The starting design was a 65-residue helical minibinder set against a peptidase A1 domain-containing protein from Trichuris, of which the sequence here may be a single domain.

Target: MKSSFVTVLLSFYTAWTNAQNCGGVPTQNLVTLSRVFNFATTDNRLVDSTIATTLQGQGFINLGSIGKILSQNDSSVCGFLHPVRALYSNPLSTTYYIMNDLLYAQRQADGYIPQGTLGWAVPGVGMCGATQKIYELFKVPEGIIQAPESMVSQYLSAGYTYQGVSFAIWPTS

Starting binder: MKTSRQRLQAIARAVGLSRLPTTEEELEEFVRRIRELMPDIDPAQLANMPVIKEALREVLERAAA

Co-folded model of the target and the binder:
Amino acid sequence: MKSSFVTVLLSFYTAWTNAQNCGGVPTQNLVTLSRVFNFATTDNRLVDSTIATTLQGQGFINLGSIGKILSQNDSSVCGFLHPVRALYSNPLSTTYYIMNDLLYAQRQADGYIPQGTLGWAVPGVGMCGATQKIYELFKVPEGIIQAPESMVSQYLSAGYTYQGVSFAIWPTS
Amino acid sequence: MKTSRQRLQAIARAVGLSRLPTTEEELEEFVRRIRELMPDIDPAQLANMPVIKEALREVLERAAA
């Protein structure tokens, strides 16, 4: 009598909460996100394929794909989407890709220069099928660098300290 | 803003190394990684890159010490 009812309710509750935490998985509007680097200026950027092609014509080298990002806010598919916006620091020759609106406003007030929206992504792995973390690392005086998991050990060995996950994106295939 | 050493360090990190080359073996690995990223570069273009010239100078200076 009592145990069957409780077991069914617990199973239903568990399934219901897990389904709500996942979000829908995008199947359209995913564009390749690449690391590009200029050996003359040491300018390091995360860009979509269109911008990557343009920058490669300006002396940037494509260092490879790190995943896919949404080119538009497909909120009907994924309810966890946020814009990832770019700010450039001239003194540091670096670009910072920011999802958090308060942090974006603070860095813009600090003199970082708006560069537009990279795309739409999610705060963490598992939301809407996103599996690729973009790690955030810091070193004085270089500042913040954002890197895929495959580069993290190199930055740690170079004396950077781990700051967290900036956002998560989708796998290349 | 960046010093020459900071630029070389940034280039090393971009190609997946944690530090500047200090031995011939490390320099060969540095060159190999750059060639993977720029498969169309010919040997003369590669040898004339400022980053390669500075890396070679660093290796030779450390070997002489």

The binder's first helix made most of the contact. Its Arg7, Ala10, Ile11, Ala14 and Val15 lay over target Phe37, Phe39 and Thr42, while its Arg13 reached toward target Tyr155. Further along the binder, Ile34, Leu37, Met38 and Met49 covered a hydrophobic patch formed by target Phe39, Ile61 and Leu63. All structures and outcomes described here were computed, not measured. Each round was compared with the baseline, the best design up to that point.

Round 1 modeled valine in place of Ala14 and glutamate in place of Leu17, and binding appeared unaffected. Val14 kept target Phe37 and added Asn44 and Tyr155, while Glu17, in the following loop, only grazed the target. The binder shifted and its Ile11 lost target Thr42, so gains and losses may have cancelled. Neither edit was kept.

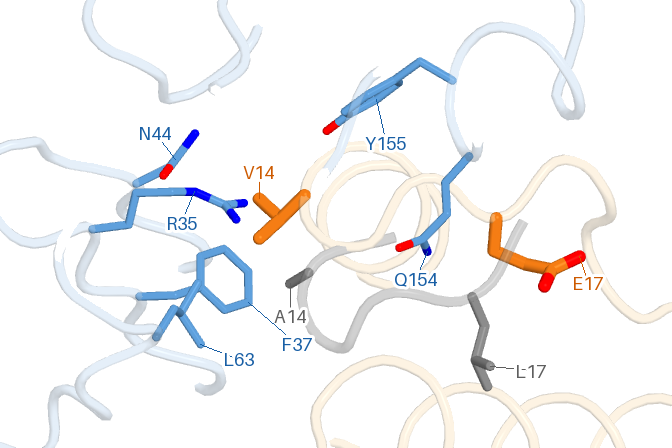
Valine in place of Ala14 and glutamate in place of Leu17 near target Phe37 and Gln154, with old side chains gray, new ones orange and target residues blue. Here and below, any dashes link polar atoms that lie close in one sampled model; some don't hold up in repeat predictions, and the text doesn't count them.

In round 2, according to the structural model, aspartate in place of Ala14 and serine in place of Leu17 decreased binding. No reliable pose emerged, so there were no new contacts to read. Ala14 had rested on target Phe37, probably a poor neighbor for a carboxylate. The baseline stood.

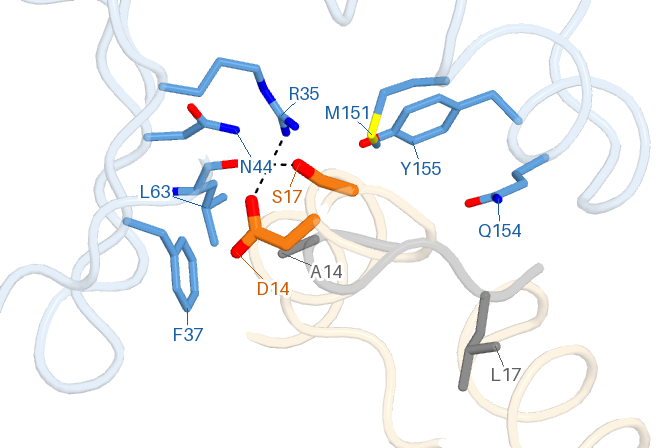
Aspartate in place of Ala14 and serine in place of Leu17, near target Arg35, Phe37 and Gln154.

As far as predicted binding went, isoleucine in place of Arg13 in round 3 was beneficial. The arginine had hydrogen-bonded to target Tyr160, but held its positive charge close to target Lys139. Isoleucine nestled against target Gln154, Tyr155 and Ala158, and relief from repulsion plausibly outweighed the lost bond. This became the baseline.

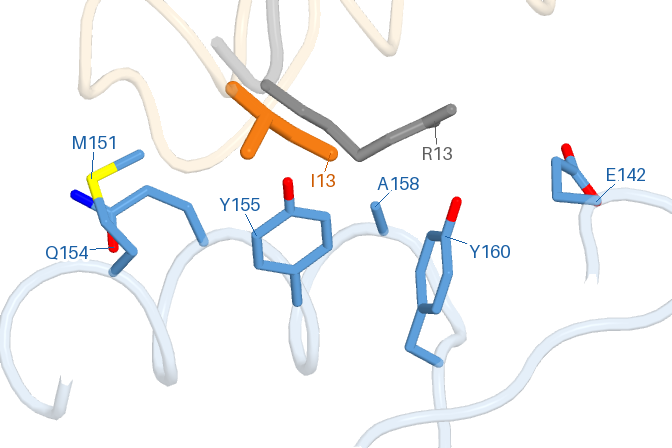
Isoleucine in place of Arg13, beside target Gln154, Tyr155 and Ala158.

The round 4 binder, with aspartate in place of Ala14 as its only edit, was predicted to be a far weaker hit than the baseline and was dropped. Again it could not be placed with confidence. Aspartate alone was enough to do harm, probably because burying its charge against target Phe37 meant stripping away water.

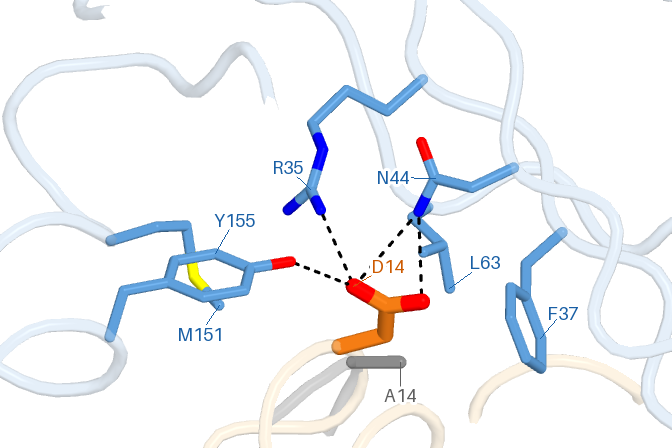
Aspartate in place of Ala14, near target Arg35, Phe37 and Leu63.

With arginine in place of Ala10 and valine in place of Ala14, the round 5 variant was expected to bind more tightly than the baseline. Ala10 had touched only target Thr42. Arg10 also lay against target Phe37, hydrogen-bonded to the backbone of Thr42, Leu92 and Ser93, and formed a salt bridge with Glu142. Binder Val14 extended the nonpolar contact from target Phe37 to Leu63. Both edits were carried forward, though their shares of the gain could not be separated.

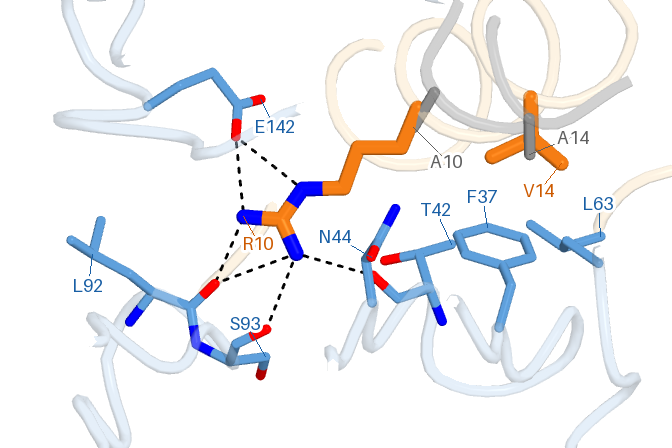
Arginine in place of Ala10 and valine in place of Ala14, among target Phe37, Thr42, Leu63 and Glu142.

Round 6 modeled asparagine in place of Lys2 and lysine in place of Ile34, which appeared to impair binding severely. The shorter Asn2 lost a hydrogen bond to target Ser93, as did binder Arg10. Lys34, in the second helix, still met target Phe39 but brought a charge to a hydrophobic patch. Either edit could have been responsible, and both were discarded.

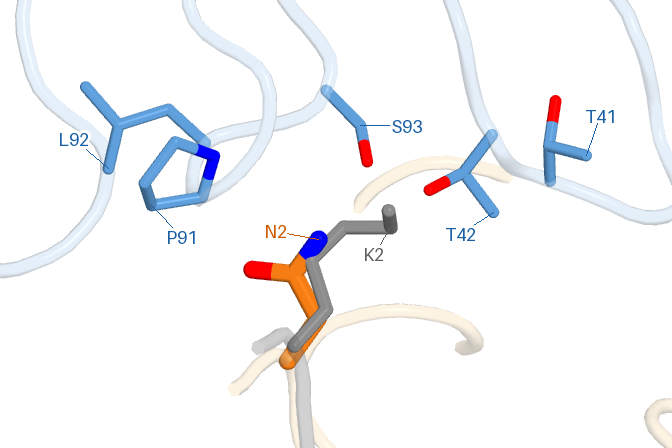
Asparagine in place of Lys2, near target Pro91, Leu92 and Ser93.

According to the model, methionine in place of Gln6 and leucine in place of Ile13 left binding about the same in round 7. Met6, in the first helix, traded a hydrogen bond to target Glu142 for packing against Leu92, Pro141 and Glu142. Binder Leu13 stayed on target Tyr155, exchanging Ala158 for Gln154 and Tyr160. The trades seemed even overall, and the baseline was retained.

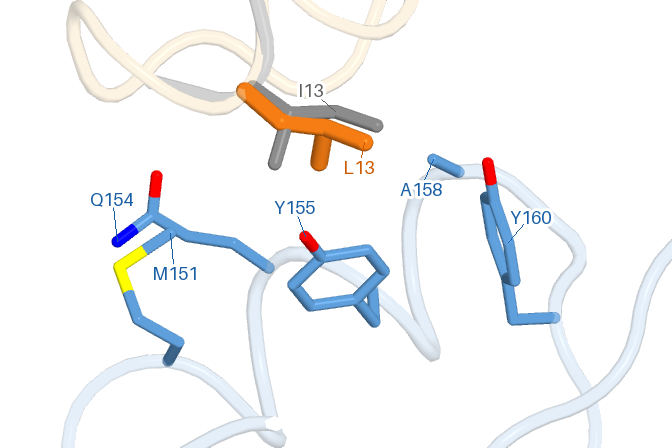
Leucine in place of Ile13, beside target Gln154, Tyr155 and Tyr160.

For predicted binding, round 8's glutamate in place of Val14 and methionine in place of Leu37 were strongly detrimental. Glu14 gained a salt bridge to target Arg35 and a hydrogen bond to Tyr155, but lost Leu63, and hydrogen bonds elsewhere were rearranged. Binder Met37 kept the leucine's partners. As with aspartate, the likelier problem was an acid against target Phe37, even with a countercharge nearby. The pair was dropped.

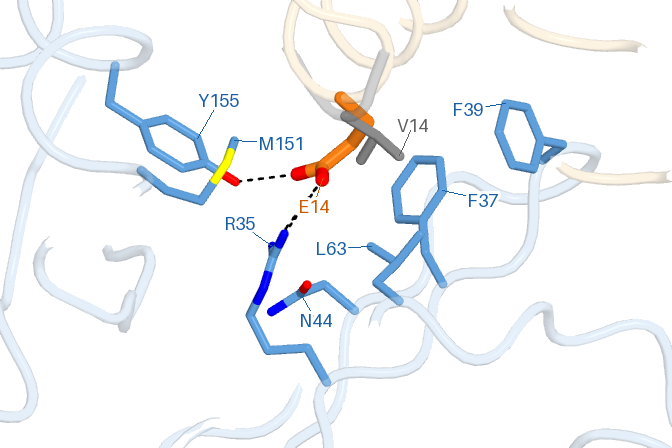
Glutamate in place of Val14, among target Arg35, Phe37, Leu63 and Tyr155.

In round 9, the binder with leucine in place of Lys2 and leucine in place of Phe30 was a stronger predicted hit and became the baseline. Leu2, in the N-terminal loop, gave up a hydrogen bond to target Ser93 to rest against Leu92 and Glu142. Binder position 30, in the second helix, had no consistent target contact before or after. The new packing was the visible explanation, although an indirect effect from Leu30 remained possible.

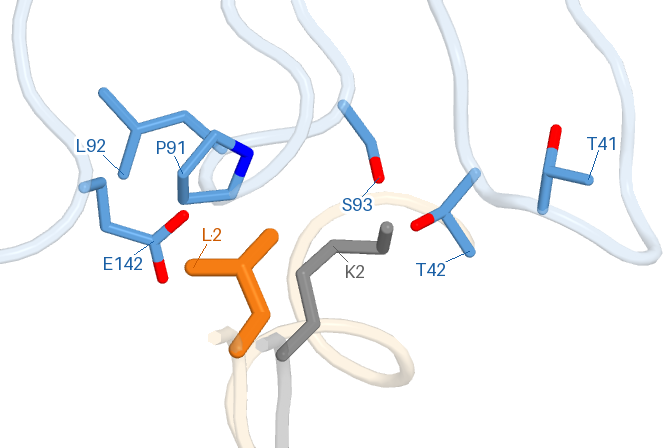
Leucine in place of Lys2, near target Leu92, Ser93 and Glu142.

With tryptophan in place of Arg10 and tyrosine in place of Ser18, the round 10 variant was expected to bind less tightly. Trp10 contacted target Thr42, Thr94, Glu142 and Ile145 and hydrogen-bonded to Tyr160, but the arginine's backbone bonds and salt bridge were gone. New contacts from binder Tyr18 to target Ser153, Gln154 and Ser157 apparently did not compensate. Neither edit was kept.

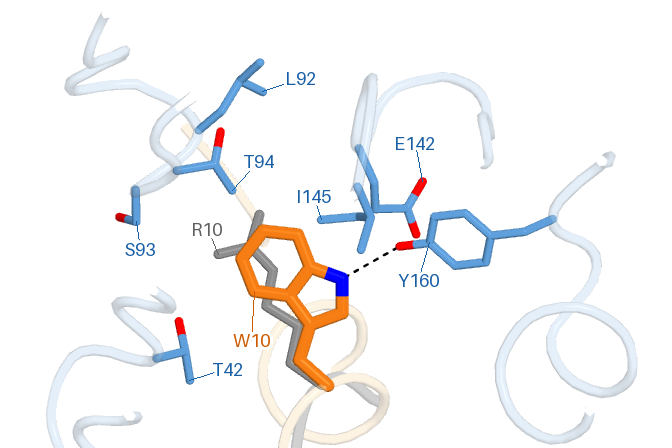
Tryptophan in place of Arg10, among target Thr42, Thr94, Glu142 and Tyr160.

Round 11 modeled tryptophan in place of Gln9 and phenylalanine in place of Ile11, and binding appeared greatly impaired. Trp9 still touched target Ala158, and Phe11 still met target Phe37, Phe39 and Thr42, though binder Val15 came away from Phe39. The larger rings may have crowded the first helix, but the contacts hardly explained so large a drop. The baseline stood.

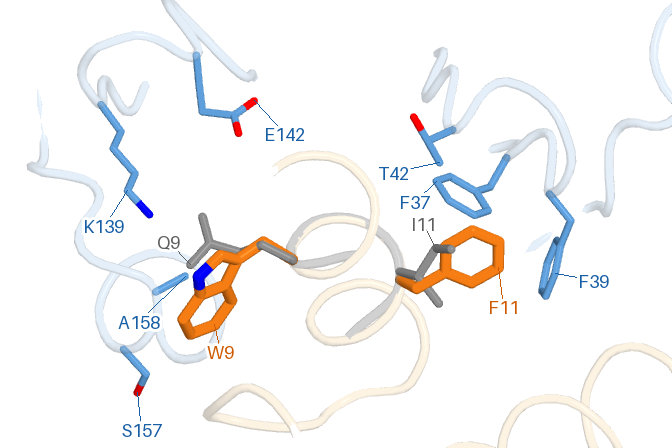
Tryptophan in place of Gln9 and phenylalanine in place of Ile11, with target Phe37, Phe39, Thr42 and Ala158.

In round 12, the model indicated that glutamine in place of Ala65 left binding unaffected. Neither side chain at the binder's C-terminus made lasting contact with the target, and the edit was not adopted.

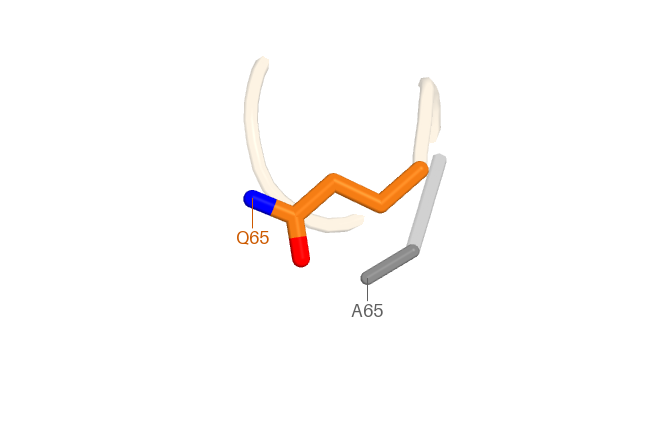
Glutamine in place of Ala65, with no target residue close enough to draw.

As far as predicted binding went, arginine in place of Gln6 and phenylalanine in place of Gln9 were neutral in round 13. Arg6 added a salt bridge to target Glu142 and a hydrogen bond to the Pro141 backbone, while Phe9 spread across target Lys139, Glu142, Ala158 and Tyr160. Binder Arg7 lost a hydrogen bond to target Thr42, which may have offset these additions. The baseline did not change.

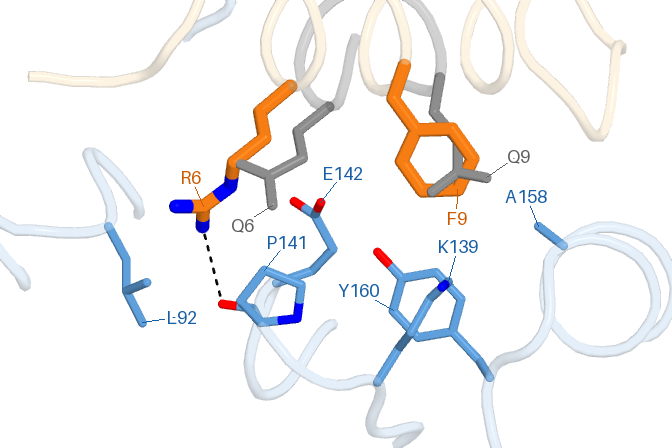
Arginine in place of Gln6 and phenylalanine in place of Gln9, near target Lys139, Pro141 and Glu142.

The round 14 binder, with phenylalanine in place of Leu37 and glutamate in place of Ala44, was a stronger predicted hit. In the baseline, binder Leu37 had reached only target Phe39, whereas the new ring also covered Ile61 and Leu63. Binder Glu44, in the third helix, made no regular target contact. Fuller coverage of the hydrophobic patch was the likely cause, though it was not tested alone. Both edits were carried forward.

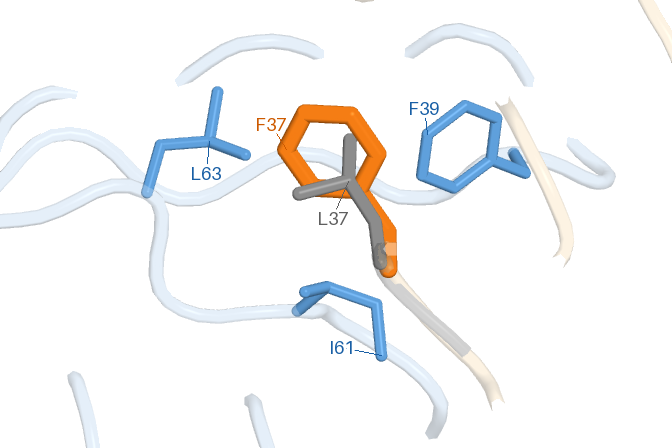
Phenylalanine in place of Leu37, beside target Phe39, Ile61 and Leu63.

Taken alone, methionine in place of Ile11 in round 15 was expected to give binding about as tight as the baseline's. Met11 held target Phe39 and Thr42 but lost target Phe37, while binder Ile13 picked up target Gln154. A flexible nonpolar chain seemed tolerated here, but it was not kept.

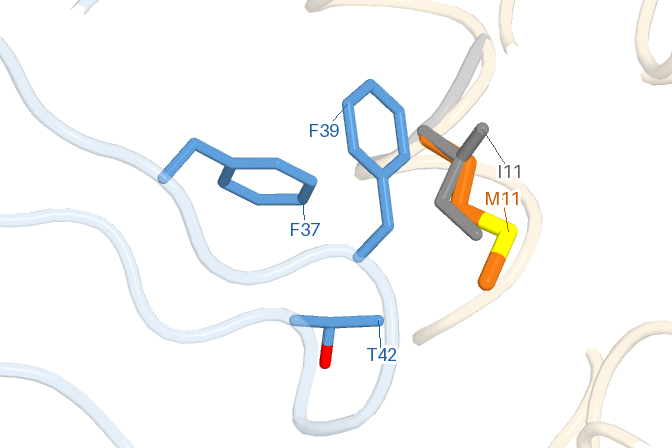
Methionine in place of Ile11, beside target Phe37, Phe39 and Thr42.

Round 16 modeled tryptophan in place of Leu2 and valine in place of Ile34, which appeared to impair binding. Trp2 kept the leucine's partners and added hydrogen bonds to the backbone of target Pro91 and Leu92. The smaller Val34 still touched target Phe39, while binder Gln9 lost target Ala158. The contacts gave no clear cause, and both edits were discarded.

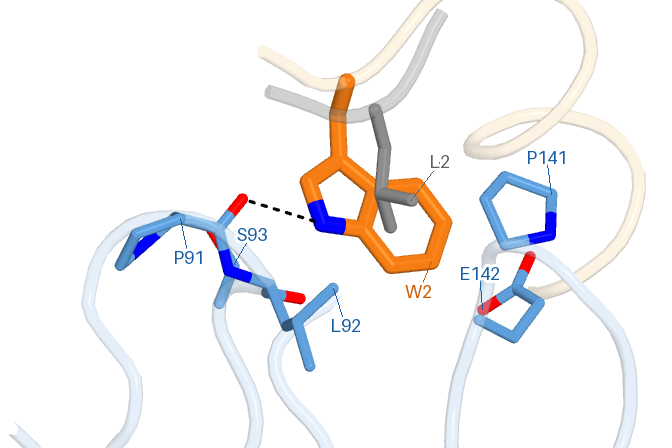
Tryptophan in place of Leu2, near target Pro91, Leu92 and Glu142.

The best design overall came from round 14 and was predicted to bind far better than the start, with a confidently modeled interface. It carried the new residues Leu2, Arg10, Ile13, Val14, Leu30, Phe37 and Glu44.

Final binder: MLTSRQRLQRIAIVVGLSRLPTTEEELEELVRRIREFMPDIDPEQLANMPVIKEALREVLERAAA

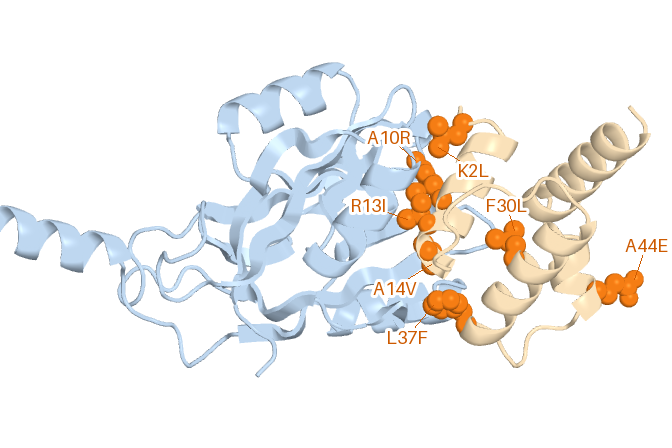
The whole final complex, with the target pale blue, the binder pale orange and side chains that differ from the start as orange spheres.

The predictions favored nonpolar cover for target Phe37, Phe39, Ile61 and Leu63. On the binder, that meant isoleucine or methionine at 11, a small hydrophobic residue at 14 and phenylalanine at 37, supported by Val15, Ile34, Met38 and Met49. They also favored an aliphatic residue at binder position 13 against target Tyr155, leucine at 2 against target Leu92, and arginine at 10, which joined binder Arg7 in hydrogen-bonding to the target backbone. The Arg10 salt bridge was not seen in the final model, and only the gain at position 13 was isolated by a single edit.

Extra contacts from binder positions 6 and 9 brought no net predicted benefit. The clearest things to avoid were an acid at 14 and arginine at 13. Paired edits also cast doubt on lysine or valine at 34, asparagine at 2, tyrosine at 18, phenylalanine at 11, and tryptophan at 2, 9 or 10.